# Reshaping a minibinder against an Aquirhabdus DUF971 protein

An arginine on a loop, offering both a positive charge and a long aliphatic stem, stood out at the binding site of this target, a DUF971 domain-containing protein from Aquirhabdus. The site also included tyrosines, a phenylalanine and small hydrophobic residues. All structures and outcomes here were computed, and none came from an experiment.

Target sequence: MIPPSITNDPDQRTLTLTWDNGLQQDFNHGALRAACLCAFCRARGLQGETIDIEPLRYITAIHAHGYGLQIVFDDGHDRGIYPWPYLQGMI

Starting minibinder, 86 residues: GVRLLGEEENEIDYLVVEMVEGDLVLLDMNINKKTGKVIAPTIFIDGHHQEIEDMSDKTLNAIIENLPKQFRKIFSDYVKEVKARQ

Co-folded model of the target and the binder:
Amino acid sequence: MIPPSITNDPDQRTLTLTWDNGLQQDFNHGALRAACLCAFCRARGLQGETIDIEPLRYITAIHAHGYGLQIVFDDGHDRGIYPWPYLQGMI
Amino acid sequence: GVRLLGEEENEIDYLVVEMVEGDLVLLDMNINKKTGKVIAPTIFIDGHHQEIEDMSDKTLNAIIENLPKQFRKIFSDYVKEVKARQ
């Protein structure tokens, strides 16, 4: 899979991916945080903790890897693993 | 390879990235530090999330055999527990 171009708008809390066919996807930062499937978040869910619903959640850093993105949020959560097909299928 | 994603007082979180039979497997494991047991894992195969309950024994065994040695037993034990609940 060819990685998309990435544009982050911190004022609108929107991450935009532009795929090689020209298709654009917009992700609200809070929606990305709520969609985290990392093992830490899954373990918290099994313990009965609620999904993060902070409406003003924002991304503080983005790291690209061969498989996809690692996304760091303002709550300090840095374990989010977002493979490219996972992101592509979220909408 | 193996990457430490994070560590808490009682839990440690590893990401294992391996090629298994031509597929890219990402296995994110949260492990209880006192028991050494897997608490929860997340699996992506070629970027697609998979539930262990829905995976064939053949696929799960291939993943286990390709894990670093220190993770094979603890992940295998978790898979057995999940499959026994079905």

The binder met the target with four strands and their loops. Each candidate was made from the best design so far and compared with it.

## Candidate 1: R3Y

Predicted binding by the R3Y variant trailed that of the starting design. Arg3, on the binder's first strand, had hydrogen-bonded to the target's Tyr67, whereas tyrosine made no lasting contact. The rigid ring probably could not place its hydroxyl where the flexible arginine had reached.

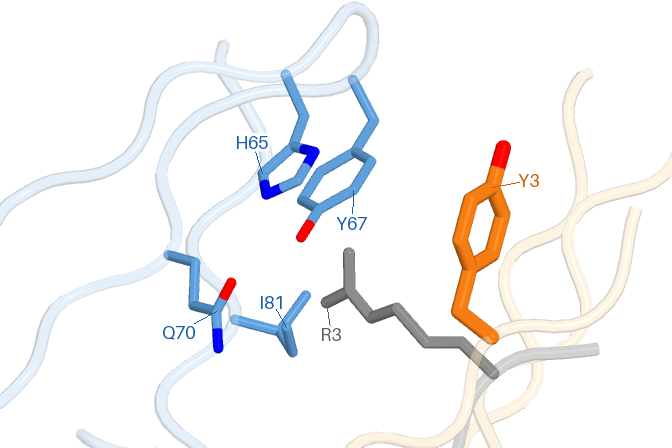
R3Y near the target's His65, Tyr67, Gln70 and Ile81, with the old side chain gray, the new one orange and target residues blue. Only one of the repeated predictions is pictured each time, with dashes for its possible hydrogen bonds; the text counts only contacts that most of the models share.

## Candidate 2: G47A+E51F

The G47A+E51F variant was predicted to bind far worse, and it had no reliable docked position. In a binder loop, Gly47 had made a backbone-to-backbone hydrogen bond with the target's Tyr86, and Glu51 a salt bridge with the target's Arg42. Alanine restricts the backbone and phenylalanine removes the charge, so either could have been responsible.

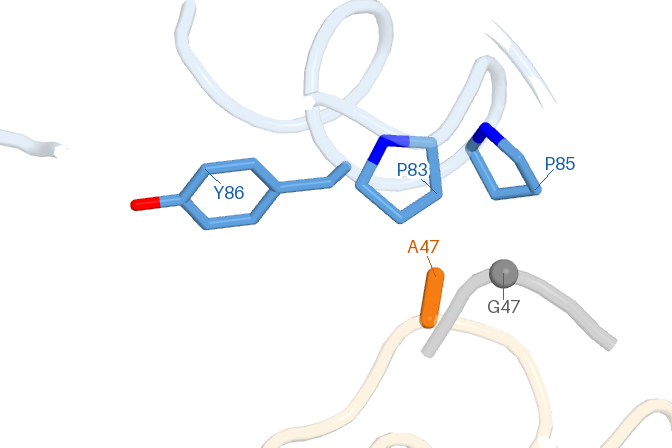
G47A beside the target's Pro83, Pro85 and Tyr86.

## Candidate 3: E11L+L15V

Modelled binding after E11L+L15V deteriorated. On the binder's second strand, Leu15 had rested against the target's Tyr67, but the shorter valine only grazed the target's Ile81. Binder Glu11 had brushed the target's Phe40 and Gln47, and leucine kept neither contact. Lost reach at position 15 was a plausible cause, though not a separable one.

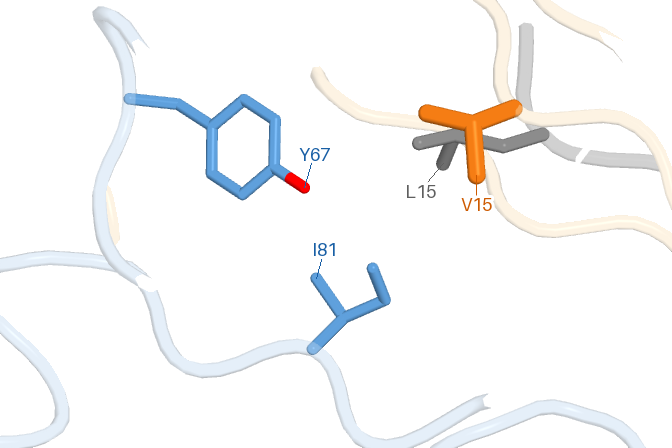
L15V with the target's Tyr67 and Ile81.

## Candidate 4: G47D

With G47D in the binder, predicted affinity fell sharply, and no convincing complex formed. This time the loop glycine alone was replaced. Glycine allows backbone angles and close approaches that other residues resist, and its hydrogen bond to the target's Tyr86 may have depended on that freedom.

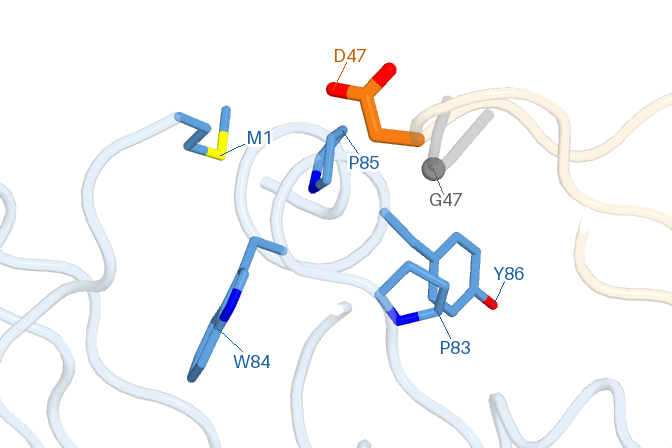
G47D laid onto the earlier design's pose, near the target's Met1, Pro83, Trp84, Pro85 and Tyr86.

## Candidate 5: D13E+E21G

Computed binding by the D13E+E21G variant surpassed that of the best design so far. Asp13, on the binder's second strand, had lain against the target's Arg79 and formed a salt bridge with it. Glutamate kept the bridge, touched the target's Ala39 and hydrogen-bonded to its backbone. Binder loop position 21 made no steady contact before or after, so glutamate's extra methylene was the likelier explanation. Both replacements were carried forward.

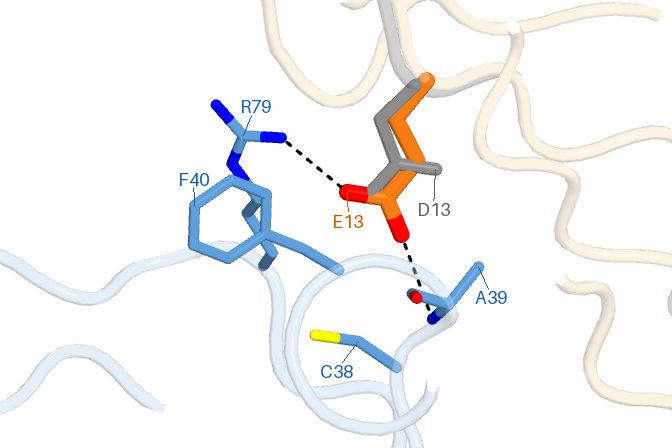
D13E among the target's Cys38, Ala39, Phe40 and Arg79.

## Candidate 6: E13Y+L15M

The E13Y+L15M variant was expected to bind worse. Binder Tyr13 lay against the target's Ala39, Phe40 and Arg79 but gave up both the salt bridge and the backbone hydrogen bond. Binder Met15 touched the target's Tyr67 and Ile81 as leucine had, while binder Leu5 lost Ile81. Aromatic packing seemed a poor trade for the carboxylate.

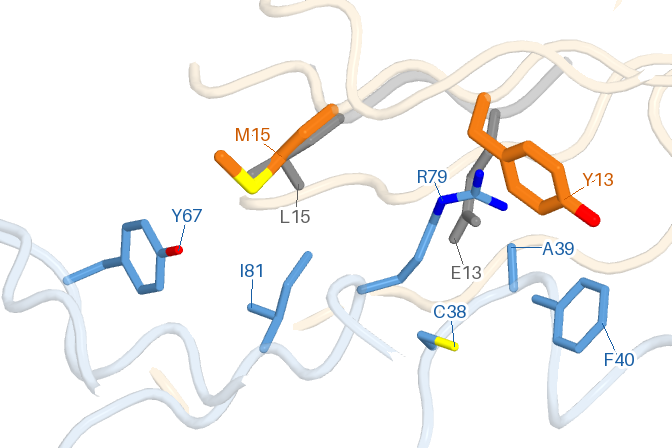
E13Y+L15M with the target's Cys38, Ala39, Phe40, Tyr67, Arg79 and Ile81.

## Candidate 7: L5I+F44A

Predicted binding after L5I+F44A deteriorated greatly. Phe44, on the binder's fourth strand, had nestled against the target's Leu37, Pro83 and Tyr86, and alanine reached none of them. The nearby bond from binder Gly47 to Tyr86 vanished too. Binder Ile5 also lost leucine's contact with the target's Ile81. Removing the ring probably mattered more, although neither replacement was tried alone.

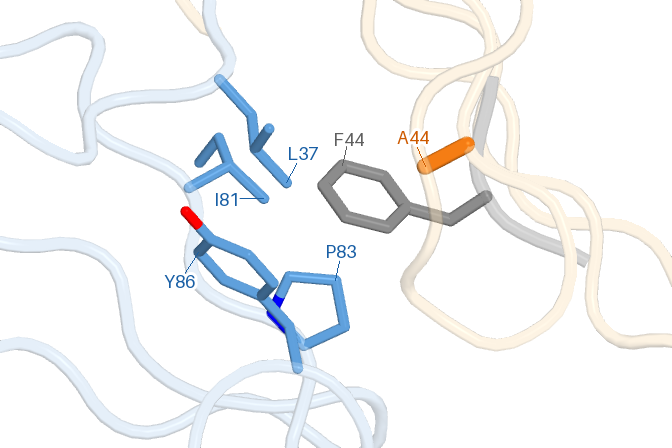
F44A facing the target's Leu37, Ile81, Pro83 and Tyr86.

## Candidate 8: M29W

When M29W went into the binder's third strand, computed affinity fell. Methionine and tryptophan both only skimmed the target's Ala39, and binder Glu13 gained packing against the target's Arg79. These contacts did not explain the decline.

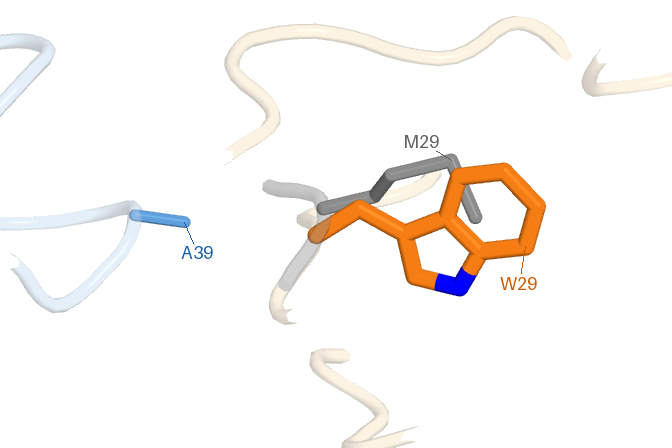
M29W near the target's Ala39.

## Candidate 9: L5F+H49T

Modelled binding by the L5F+H49T variant lagged behind that of the best design so far. Binder Phe5 kept the target's Ile81 and added Arg79, but in the binder's loop, Thr49 hardly reached the target's Leu37, which histidine had covered. Binder Arg3 lost its bond to the target's Tyr67, and binder Ala40 its contact with the target's Arg42. The larger ring may have displaced its neighbours, or threonine may have been too short.

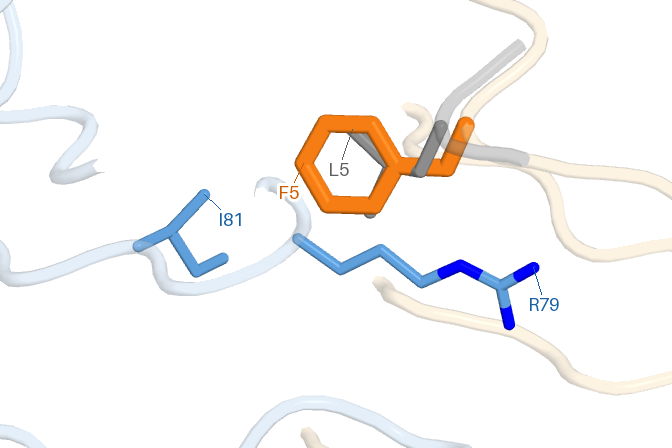
L5F against the target's Arg79 and Ile81.

## Candidate 10: E13Q

The E13Q variant was predicted to bind worse. Glutamine has nearly glutamate's shape but no charge. It touched the target's Phe40 and Arg79, but the salt bridge became an ordinary hydrogen bond, and the link to the target's Ala39 backbone disappeared. This single replacement was the clearest evidence that binder position 13 benefited from a carboxylate.

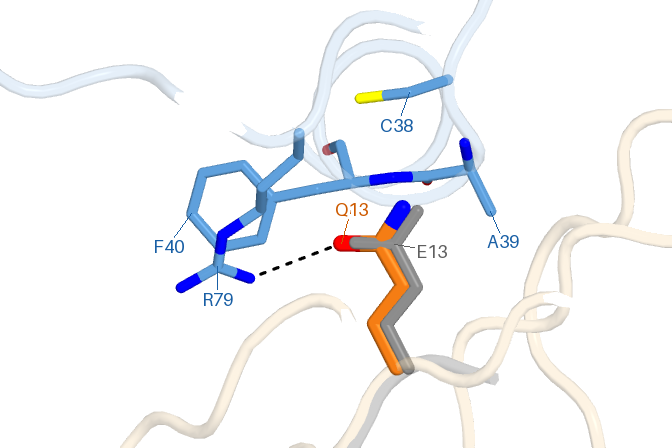
E13Q with the target's Cys38, Ala39, Phe40 and Arg79.

## Candidate 11: E8V+G47L

Computed binding after E8V+G47L deteriorated severely, leaving no trustworthy binding geometry. Glu8, in a binder loop, had touched the target's Phe40 and paired with its Arg79, and valine could not supply that charge. Leucine put bulk where binder Gly47 had approached the target's Tyr86. The result fitted the other glycine replacements, though E8V may have contributed.

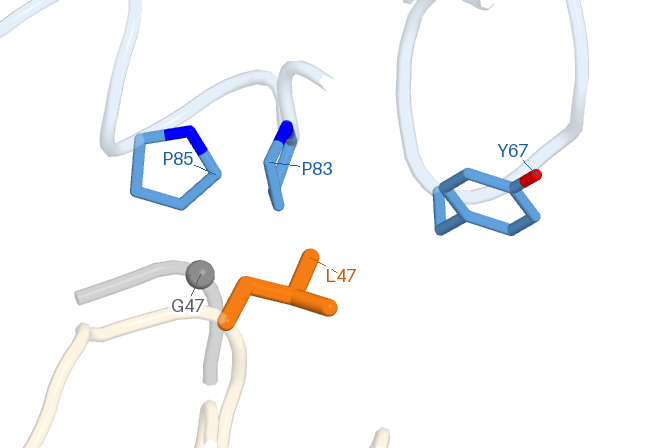
G47L near the target's Tyr67, Pro83 and Pro85.

## Candidate 12: V38I+E65N

With V38I+E65N in the binder, predicted affinity rose. Neither position, 38 in a loop or 65 in the first helix, made steady target contact before or after. Binder Asn30 newly touched the target's Phe40, so a small structural adjustment was possible, but the contacts gave no direct explanation. Both replacements were kept.

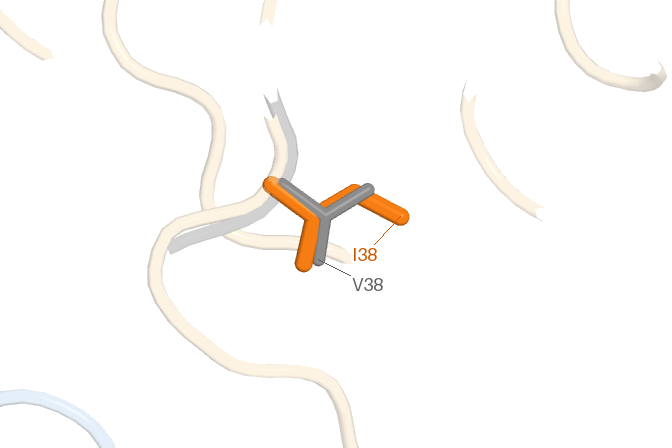
V38I, with no target residue close enough to be drawn.

## Candidate 13: E8D+L26E

Predicted binding by the E8D+L26E variant fell far short of the best design so far. Binder Asp8 kept glutamate's charge but lost the target's Phe40 and the salt bridge to Arg79, probably for lack of reach. On the binder's third strand, Glu26 still touched the target's Tyr67, but it put a charge where leucine had offered hydrophobic packing. Either change could have been costly.

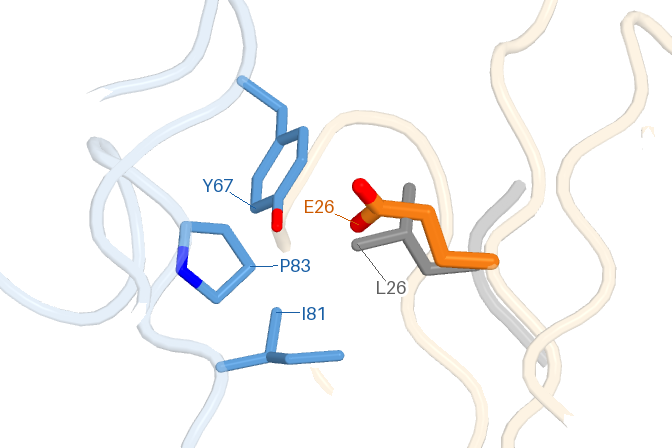
L26E beside the target's Tyr67, Ile81 and Pro83.

## Candidate 14: E13L+D28P

The E13L+D28P variant was expected to bind much worse, and its placement on the target was uncertain. Binder Glu13 had bonded to the backbone of the target's Ala39 and Phe40 and paired with Arg79. Binder Asp28 had touched the target's Cys38 and also bonded to the Ala39 backbone. Both carboxylates were now gone, and proline may additionally have distorted the third strand.

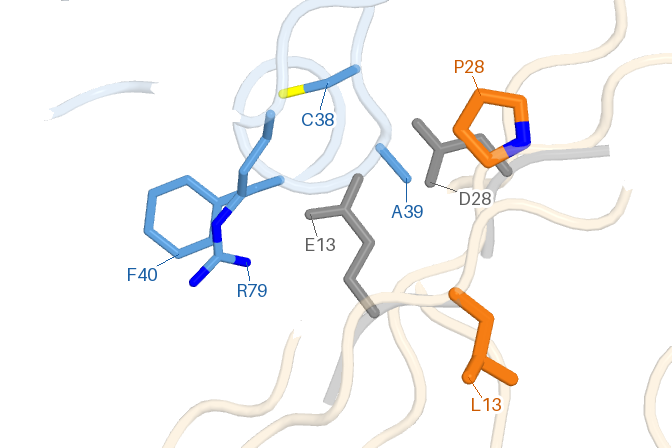
E13L+D28P laid onto the earlier design's pose, by the target's Cys38, Ala39, Phe40 and Arg79.

## Candidate 15: E7F+L15I

Modelled binding after E7F+L15I worsened markedly. Binder Glu7 had only brushed the target's Arg79, and phenylalanine made no steady contact. Binder Ile15 lost leucine's hold on the target's Ile81. Polar links from binder Arg3, Glu11 and Glu13 to the target's Tyr67, Arg44 and Ala39, respectively, also disappeared. As with valine, branching near the backbone may have suited position 15 poorly, but both were tried alongside other replacements.

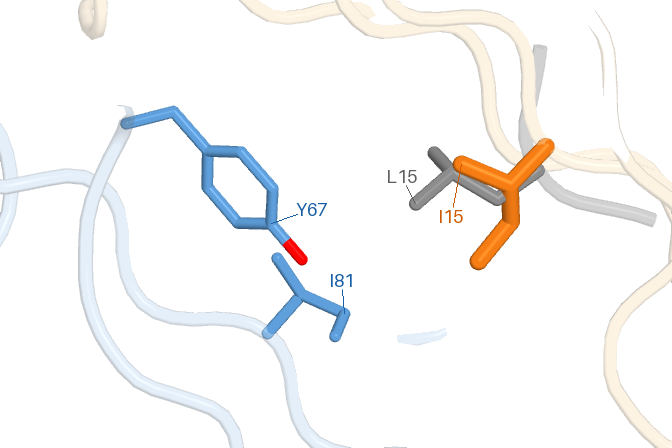
L15I with the target's Tyr67 and Ile81.

## Candidate 16: E13M+L26M

When E13M+L26M went into the binder, computed affinity dropped steeply. Binder Met13 touched the target's Cys38, Phe40 and Arg79 without any of glutamate's polar bonds. Binder Met26 kept the target's Tyr67 and added Pro83, while binder Leu15 and Asn30 lost the target's Ile81 and Phe40, respectively. Again, nonpolar contact apparently could not stand in for the acid at position 13.

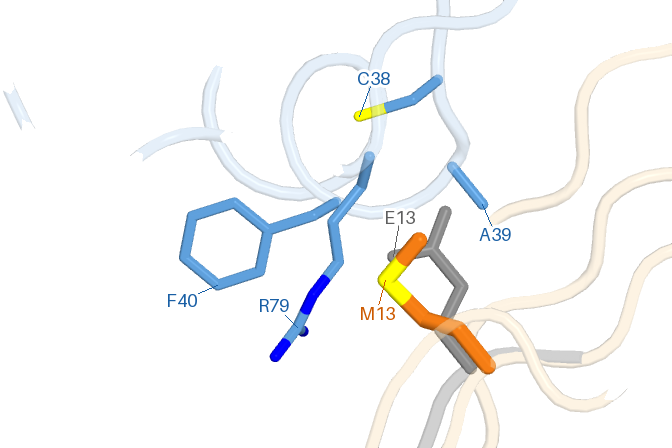
E13M among the target's Cys38, Ala39, Phe40 and Arg79.

## Candidate 17: N30L

Predicted binding by the N30L variant exceeded that of the best design so far. On the binder's third strand, leucine touched the target's Ala39 and Phe40 just as asparagine had, and a hydrocarbon probably suited those nonpolar side chains better than an amide. Binder Leu24 gained the target's Tyr67, while some packing against the target's Ala39, Arg42 and Ala43 was lost elsewhere. The replacement was kept.

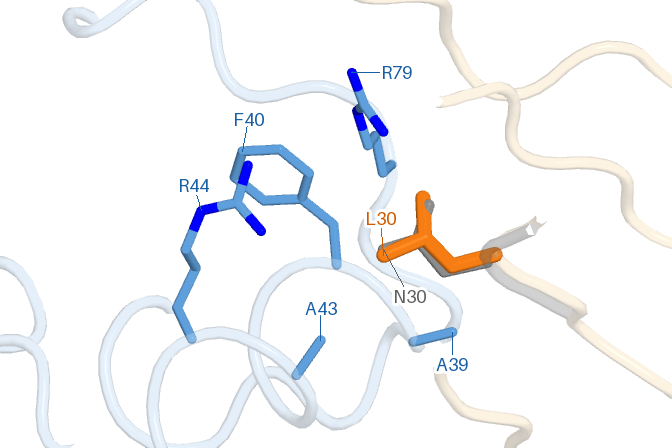
N30L near the target's Ala39, Phe40, Ala43, Arg44 and Arg79.

## The resulting design

The best design overall carried D13E+E21G+N30L+V38I+E65N. It was predicted to bind far better than the start, with a confidently modelled interface.

Final sequence: GVRLLGEEENEIEYLVVEMVGGDLVLLDMLINKKTGKIIAPTIFIDGHHQEIEDMSDKTLNAIINNLPKQFRKIFSDYVKEVKARQ

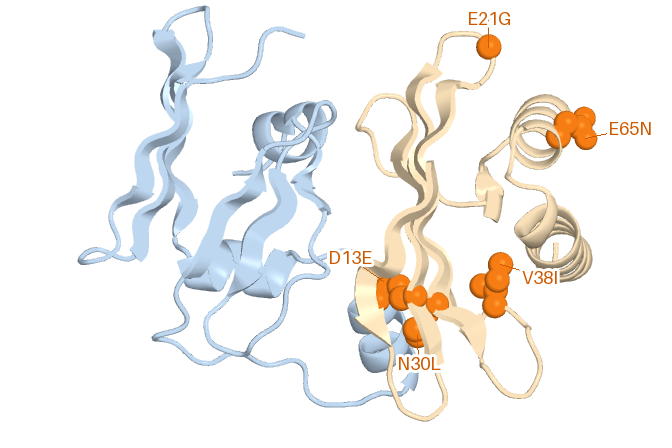
The final complex, with the target pale blue, the binder pale orange and side chains that differ from the start as orange spheres.

## What this target wants from a binder

The predictions favored acids with enough reach around the target's Arg79 and the backbone of Ala39 and Phe40. Binder Glu13 bridged both features, supported by Glu8 at the arginine and Asp28 at the backbone. Binder Glu11 and Glu51 paired with the target's Arg44 and Arg42, and binder Arg3 bonded to the target's His65 and Tyr67.

On the nonpolar patches, the predictions favored leucines: binder positions 5 and 15 against the target's Ile81, 24 and 26 against Tyr67, and 30 against Ala39 and Phe40. Binder Phe44 covered the target's Leu37, Pro83 and Tyr86, with binder Thr42 and His49 also on Leu37 and Gly47 bonded to the Tyr86 backbone.

On the binder, the predictions argued against any side chain at position 47, a neutral residue at 13, tyrosine at 3 and tryptophan at 29. Shortening Glu8, shrinking Phe44, charging position 26, and placing proline at 28 or beta-branched residues at 5 or 15 also looked unfavorable, though that evidence came only from paired replacements.